Design review of a minibinder against YbeY

The target was the rRNA maturation RNase YbeY from Roseococcus.

Target sequence: MPRAEALARRAVEAALADQGATGHLTLLLTDDAEIRRLNGGFRGKEKATNVLSFPAPYGSLTLGDLALSLGVVRREAESEGRRLSAHYAHLIVHGVLHLLGHDHLVAGDAVVMERAEARIMHRLGLPNPWRTRWIDGGVVV

Starting binder sequence: QENVRVIIFESMKAAKRAIRKLLGDDDDDDDGETAQSLYSRLSKKSGGKPSIRANDIIRLLVIAEGLRAGLDAEEIEARMAALFSQ

Backbone model:
């Protein structure tokens, strides 16, 4: 029984610190039944995530709210051959970056976001979600 | 200082329990009690202005209720706006 709450808190805090953001953020971690329909759109057409984000209005003291189904994340990690903790943390980091709003748009924004995700995951001691090779990035000298 | 505040709940039940604690009594007749009903009770107890923490928890309950009911994000956002605009 991993400490899912503790890892979620670390992931959120690391993402906010990386982005220089402050404020309130709420996270609902729930078992499957409440959140099973997180995916929007069709597979292959839209890259949906299993984290929902509800940004707060501009000027609010709260950044917004996230919702995540642990059961869906577990099933997805198994299906893709990813470590559960790594996939879970990545989805939370992705959701936080989404709540911070305006940097996920259009041309070049994906690269900026992916680099931030990789940087944050590295700080968490977790693998880069966008790298699949075994290059010397995994070797310590 | 410039604090990050993270509130995490693992279920609707846990979030409701937190609200009942803020209401400050042993009333546990929340069988099916909605976020709207809980917000109304909180507002009466606090003279119309629930705390920031209470509002955060109420938002999570609205989200959870909507997801359970099969609502999409826009419908859930509309419910939150309606609740907090009264």
């Amino acid at each position: 029984m991993p400490r899912a709450e503790a890892l979620a808190r670390r992931a959120v805090e690391a993402a906010l610190a990386d982005q220089g953001a402050t404020g309130h953020l709420t996270l609902l971690l729930t078992d499957d039944a409440e959140i099973r329909r997180l995916n929007g759109g069709f597979r292959g057409k839209e890259k949906a995530t299993n984290v929902l984000s509800f940004p707060a209005p501009y000027g609010s003291l709260t950044l917004g709210d996230l919702a995540l189904s642990l059961g869906v994340v577990r099933r997805e990690a198994e299906s893709e051959g990813r470590r559960l903790s790594a996939h879970y943390a990545h989805l939370i980091v992705h959701g936080v970056l989404h709540l911070l709003g305006h940097d996920h748009l259009v041309a070049g924004d994906a690269v900026v976001m992916e680099r931030a995700e990789a940087r944050i995951m590295h700080r968490l001691g977790l693998p880069n979600p966008w790298r699949t090779r075994w290059i010397d990035g995994g070797v310590v000298v | 200082q410039e604090n990050v505040r993270v509130i995490i709940f693992e279920s609707m039940k846990a979030a409701k329990r937190a609200i009942r604690k803020l209401l400050g009594d042993d009333d546990d007749d929340d069988d099916g009690e909605t976020a709207q009903s809980l917000y109304s009770r909180l507002s009466k107890k606090s003279g119309g202005k629930p705390s920031i923490r209470a509002n955060d928890i109420i938002r999570l309950l609205v989200i959870a209720e909507g997801l359970r009911a099969g609502l999409d994000a826009e419908e859930i956002e509309a419910r939150m706006a309606a609740l907090f605009s009264q």

All structures and binding effects described here were inferred by computation, and none was observed in an experiment.

The first candidate made E2Q+F9Y+L67R in the starting binder, its parent. E2 had no lasting target contact, strand residue F9 formed backbone hydrogen bonds with target L27 and L29, and L67 in helix 3 lay against target I35 and L52. The candidate ranked worse and could not be placed reliably on the target. Putting a charge against that hydrophobic patch may have been costly.

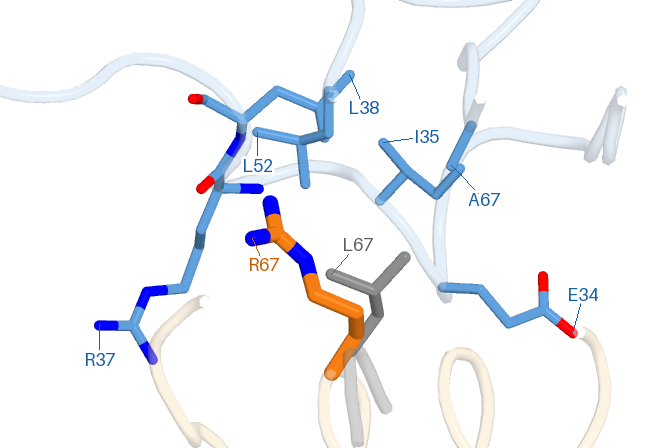
L67R overlaid on the parent's pose near target I35, L38 and L52, with the old side chain gray, the new one orange and target residues blue. In every panel, a dashed line is a polar contact in that particular model; the text counts only contacts that most of the models share.

R59Q+A64I changed two positions in helix 3. R59 rested against target T62 and formed a salt bridge with target D65, while A64 grazed target L28 and E34. The predicted effect was strongly negative, and no dependable binding mode emerged. Glutamine could not replace the charge pair, and isoleucine may have crowded a tight spot.

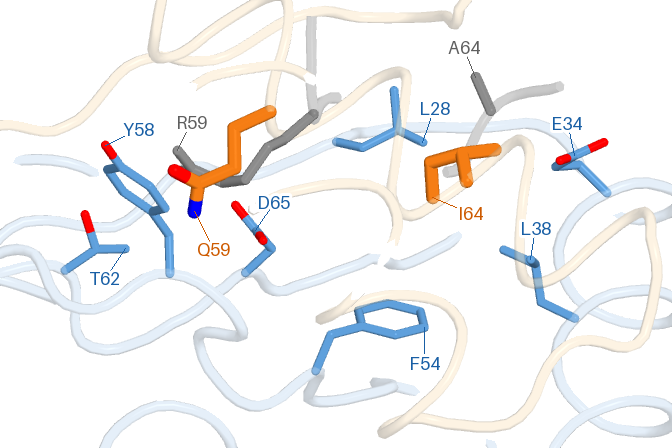
R59Q+A64I among target L28, E34, T62 and D65.

Next came E10F+I76F. Loop residue E10 sat near the like charge of target E5, and I76 in helix 4 touched target F54. The pair was predicted to weaken binding. F10 met target E5 and L29, and F76 reached target F42 as well as F54, but binder M80 lost F54. The larger ring at 76 may have displaced it.

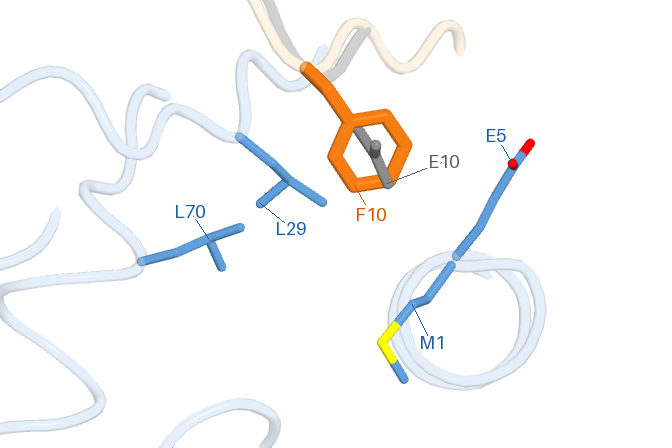
E10F beside target E5, L29 and L70.

S11F+M80L replaced a loop serine that brushed target L28 and L29 and a helix 4 methionine that leaned on target F54. It ranked far worse, with no reliable placement. One possibility was that a ring did not fit so close to the end of the binder's strand.

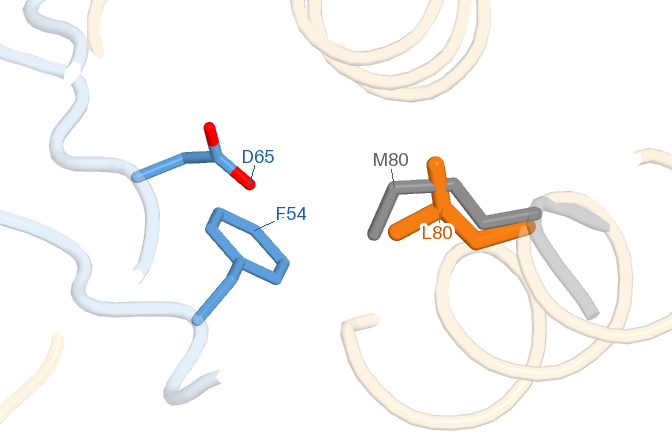
M80L overlaid on the parent's pose near target F54 and D65.

E10R+E77Q removed two binder acids, one near target E5 and one in helix 4 just reaching target F54 and P55. It was predicted to improve binding and became the parent. R10 lay against target L29, and Q77 hydrogen-bonded to the backbone of target P55. Relief of the charge repulsion and the new bond could both have helped.

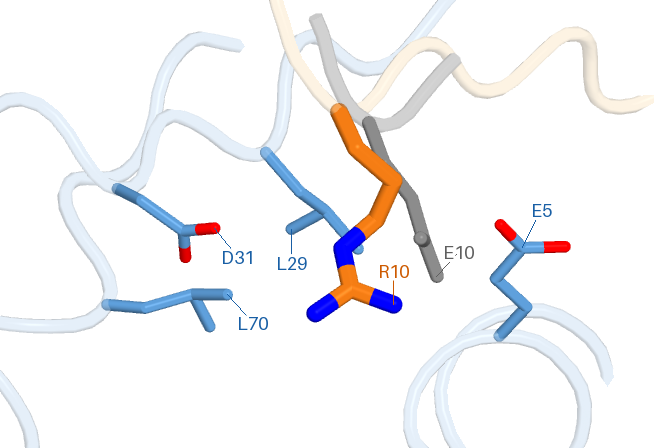
E10R near target E5, L29 and D31.

In N3T+R10F, the outgoing N3 touched target T22 and made a backbone hydrogen bond with target G23, while R10 touched target L29. The candidate ranked worse. T3 only skimmed target G23 and H24, F10 kept L29, and binder L60 lost target L27. A ring at 10 may have been a poor match for the nearby target acids.

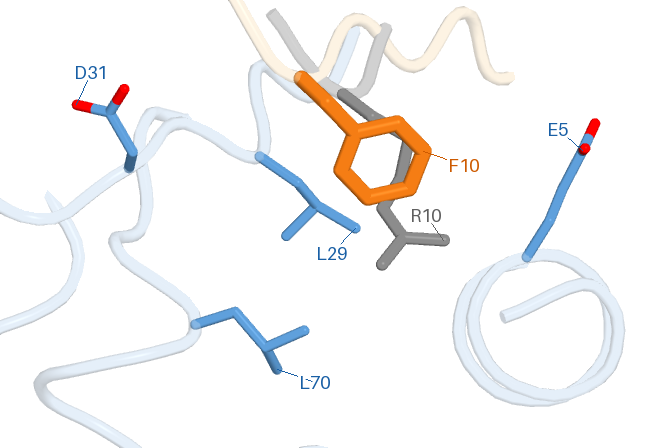
R10F near target E5, L29 and D31.

S11V+L67F enlarged a serine at the edge of target L29 and the leucine seated on target I35 and L52. It was predicted to impair binding severely, and its position on the target was uncertain. Both substitutes were hydrophobic, so size or shape seemed the likelier problem.

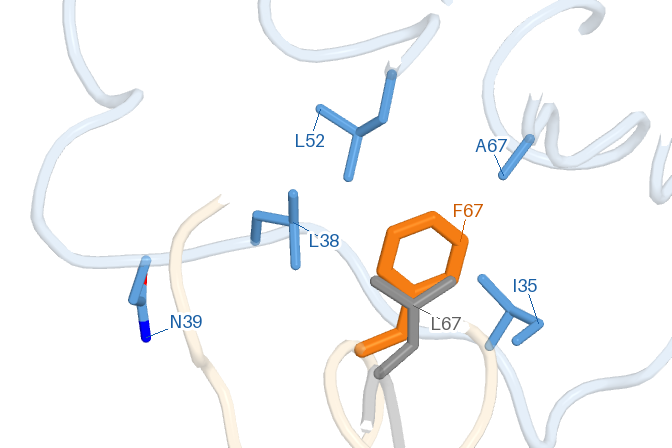
L67F near target I35, L38 and L52.

I7L+A73E altered the strand and helix 4. I7 paired through its backbone with target L25 and L27 and touched target T26, while A73 touched target F54. The predicted effect was positive, and both mutations were kept. L7 preserved its contacts, while E73 reached target F42, L52 and F54 and hydrogen-bonded to the backbone of target S53. Binder R10 also gained a bond to the backbone of target L29. The longer reach at 73 was a plausible contributor.

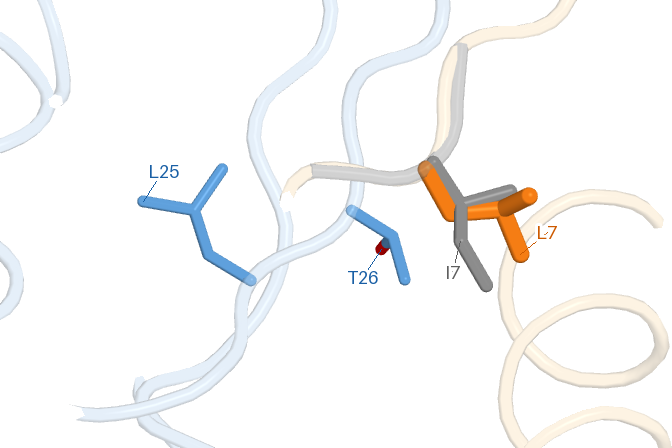
I7L beside target L25 and T26.

N3T+R10Q revisited two loop positions. N3 still met target T22 and G23, and R10 now had both its bond to target L29 and a salt bridge with target D31. The ranking was essentially unchanged, so the parent stayed. T3 kept the asparagine's contacts, while Q10 merely rested on L29. A positive charge at 10 therefore seemed dispensable. The comparison with N3T+R10F also suggested that glutamine suited the site better than phenylalanine, although the parents differed.

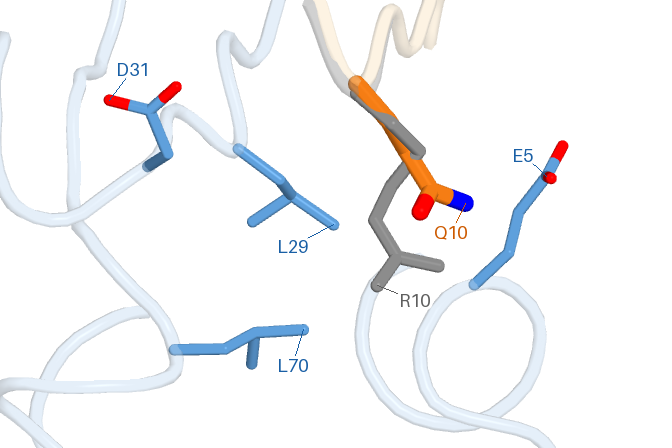
R10Q near target E5, L29 and D31.

N3D+R68K+M80I changed the asparagine at target T22 and G23, a helix 3 arginine salt-bridged to target E34, and the methionine on target F54. It ranked better and was carried forward. K68 kept the salt bridge, but D3 and I80 had no lasting contacts. Binder V6 gained target L25, while R10 lost its bond to target L29. These contacts did not explain the improvement.

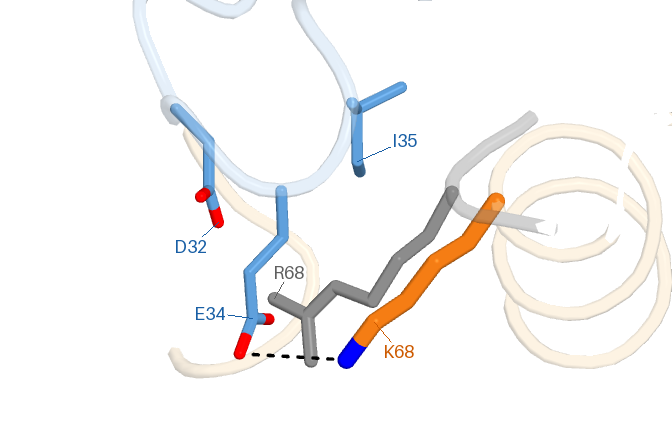
R68K near target D32, E34 and I35.

F9D+M12L replaced the phenylalanine paired with target L27 and L29 and a helix 1 methionine lightly touching target L28 and E34. Binding was predicted to weaken. The binder shifted, D9 kept its backbone pairing only with L29, and L12 grazed L28. Binder V6 lost target R9, V12 and L25, though other contacts formed nearby. Aspartate favors strands poorly and probably loosened the pairing.

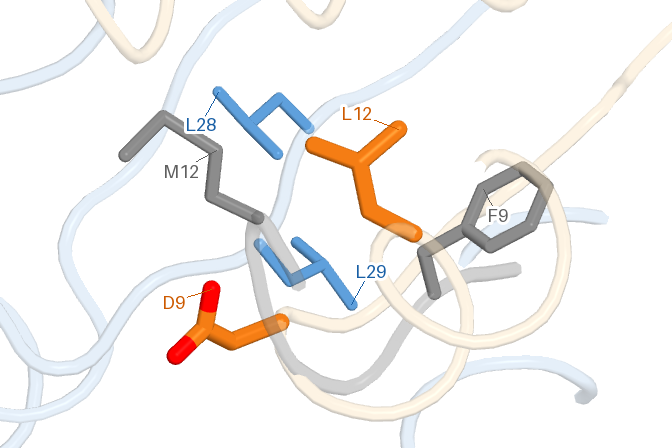
F9D+M12L near target L28 and L29, with the old binder overlaid on the new pose.

The following candidate was R59G+D72Q+E73D. R59 hydrogen-bonded to target T62 and formed a salt bridge with target D65, loop residue D72 had no regular partner, and E73 touched target F54. It ranked far worse. G59 scarcely reached D65, Q72 stayed free, and binder D56 and L60 lost target T26 and L28, respectively. A new salt bridge from D73 to target R43 apparently could not offset the loosening of helix 3.

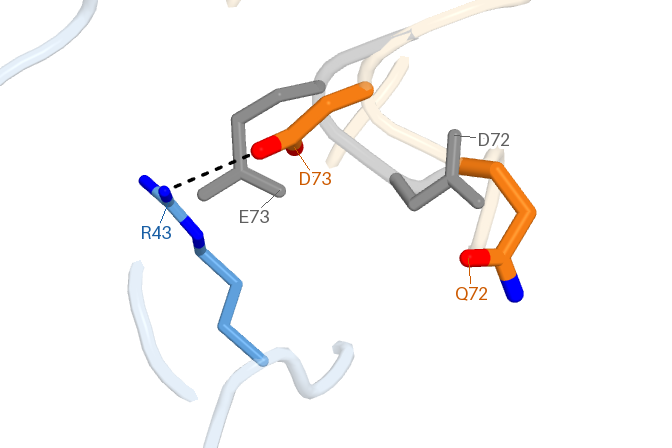
E73D+D72Q near target R43, with the old binder overlaid on the new pose.

R59K+K68E+D72V changed the same arginine at target T62 and D65, the lysine paired with target E34, and the free aspartate. The predicted effect was strongly negative. K59 only brushed target A56, P57 and D65, E68 formed a salt bridge with target R37, and V72 grazed target G41. Charge alone seemed insufficient at 59, perhaps because lysine lacks arginine's broad hydrogen-bonding group, although the charge reversal at 68 could also have hurt.

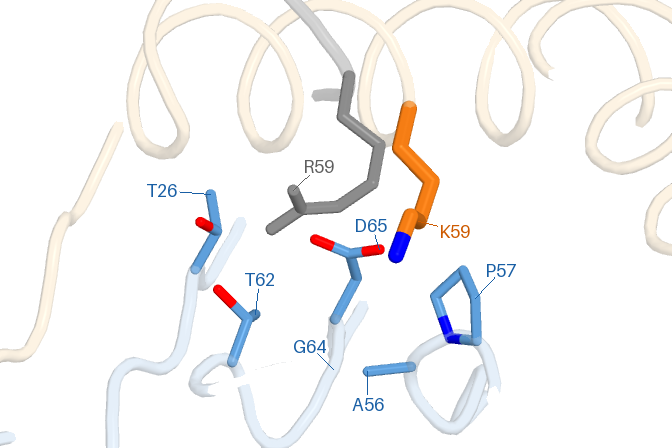
R59K near target A56, P57, T62 and D65.

In R5S+D31N+R59L, the outgoing R5 made a backbone hydrogen bond with target L25, binder D31 had no lasting contact, and R59 held target T62 and D65. The candidate ranked far worse and yielded no trustworthy complex. Leucine could supply neither of R59's polar interactions, a likely cause alongside the other changes.

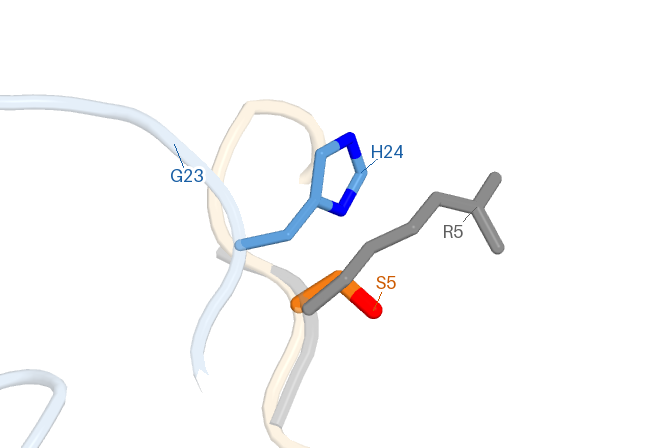
R5S near target G23 and H24.

V4I+D56M+A81E changed two residues without regular contacts, V4 and A81, and a helix 3 aspartate lying against target T26. It was predicted to strengthen binding and became the parent. M56 settled against target H24 and L25, I4 grazed H24, and E81 remained free. Binder F9 gained target T26 and M12 gained target L28 and E34, while L60 lost L28. A long nonpolar side chain probably covered the target strand better than aspartate.

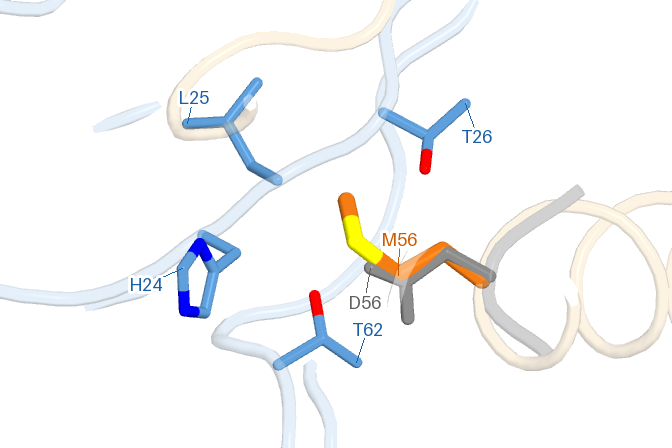
D56M near target H24, L25 and T26.

L7F+S11E replaced the strand leucine on target T26 and the serine just touching target L28, T30 and E34. It was predicted to impair binding sharply. F7 kept the strand contacts, but E11 found no partner, binder M12 lost target E34, and L67 lost target F54. Repulsion between E11 and E34 may have contributed, though a fit problem at 11 would also suit the earlier uncharged substitutions.

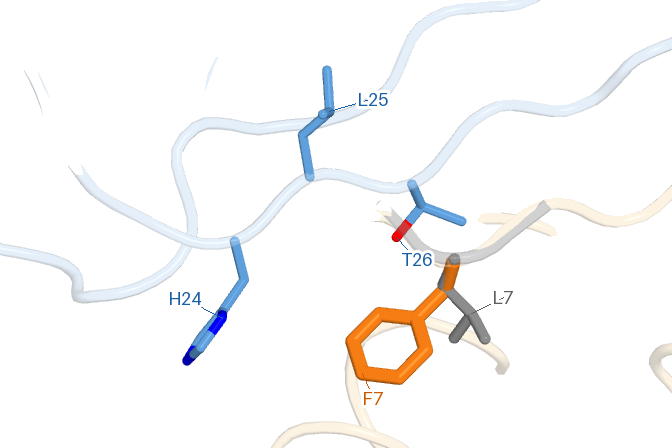
L7F beside target H24, L25 and T26.

M56V+Q77R changed the methionine on target H24 and L25 and the glutamine bonded to target P55. It ranked far worse. V56 only skimmed target T26 and T62, and binder F9 lost T26, whereas R77 kept the P55 bond and added target F54. Valine was probably too short, suggesting that 56 needed reach as well as hydrophobicity.

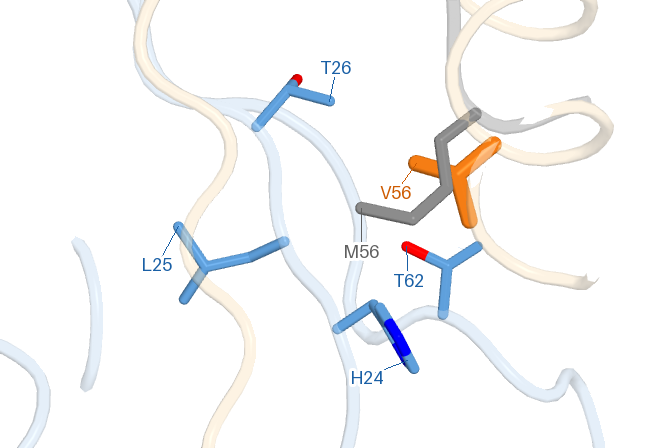
M56V near target H24, L25, T26 and T62.

L7I+S11W+L60R altered the leucine paired with target L25 and L27, the serine near target L28, and a helix 3 leucine on target T26. The predicted effect was strongly negative. W11 and R60 both met L28, and R60 kept T26, but I7 lost its pairing with L27 and binder I8 lost that residue too. Isoleucine at 7 had paired fully in the starting design, so the larger side chains at 11 and 60 may have pried the strands apart.

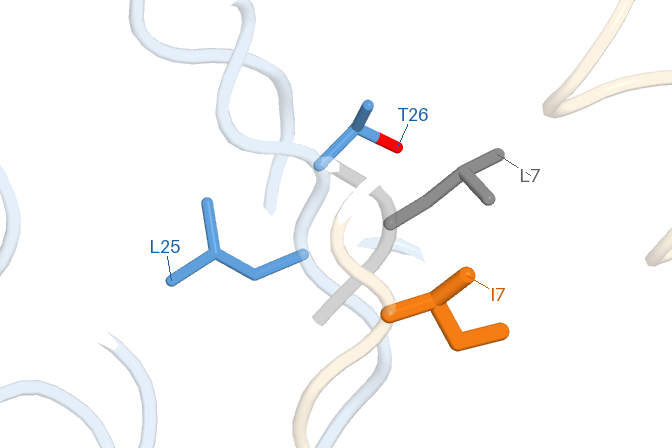
L7I beside target L25 and T26.

I4V+R10E+Q77R changed an isoleucine grazing target H24, the arginine now salt-bridged to target E5, and the glutamine bonded to target P55. It ranked worse. V4 reached target L16, but E10 lost the salt bridge and R77 lost the hydrogen bond. Returning an acid to the neighborhood of E5 was a likely penalty.

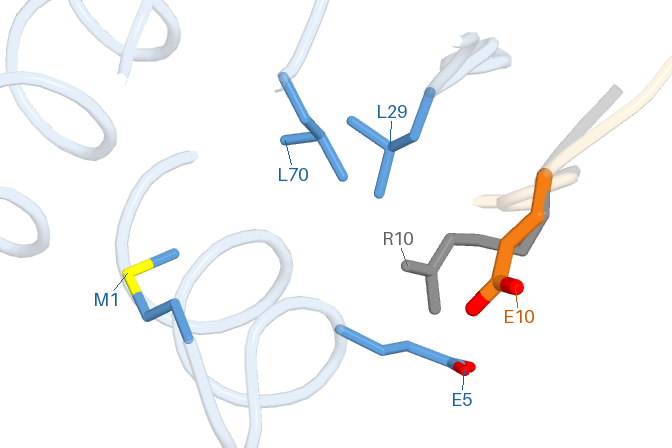
R10E near target E5, L29 and L70.

The best design was the V4I+D56M+A81E candidate, which also carried E10R+E77Q, I7L+A73E and N3D+R68K+M80I. It ranked far better than the start, and its interface was predicted with confidence.

Final binder sequence: QEDIRVLIFRSMKAAKRAIRKLLGDDDDDDDGETAQSLYSRLSKKSGGKPSIRANMIIRLLVIAEGLKAGLDEEEIQARIEALFSQ

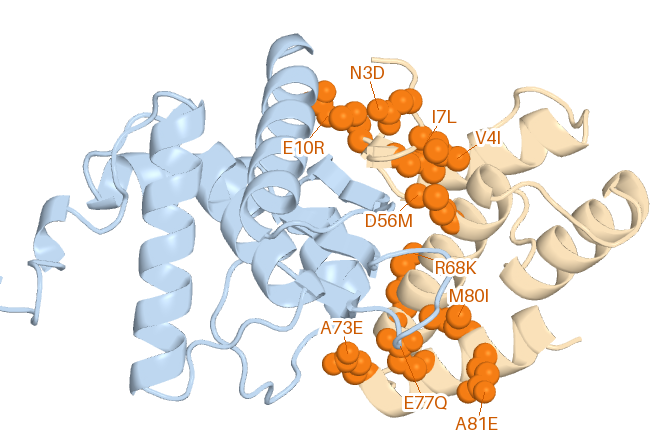
The final complex, with the target pale blue, the binder pale orange and side chains that differ from the start shown as orange spheres.

The predictions favored a binder that paired a strand with target L25, L27 and L29 through the backbones of positions 5, 7 and 9. That strand carried hydrophobic side chains in V6, L7, I8 and F9. Position 10, near target E5, suited arginine or glutamine, while M12 covered target L28 and E34.

Along helix 3, the predictions favored a long nonpolar residue at 56 against target H24 and L25, arginine at 59 for target D65, and leucine at 60 on target T26. Aliphatic I63, L67 and I76 gathered around target F54, with L67 and K68 also meeting target L38. Glutamine at 77 supplied a hydrogen bond to the backbone of target P55.

The predictions disfavored every tested replacement of R59, S11 and L67, along with an acid at 9, an acid or ring at 10, valine at 56 and arginine at 77. Because every candidate combined mutations, these preferences remained inferences, best supported at 59 and 11, where chemically varied substitutes all accompanied large predicted losses.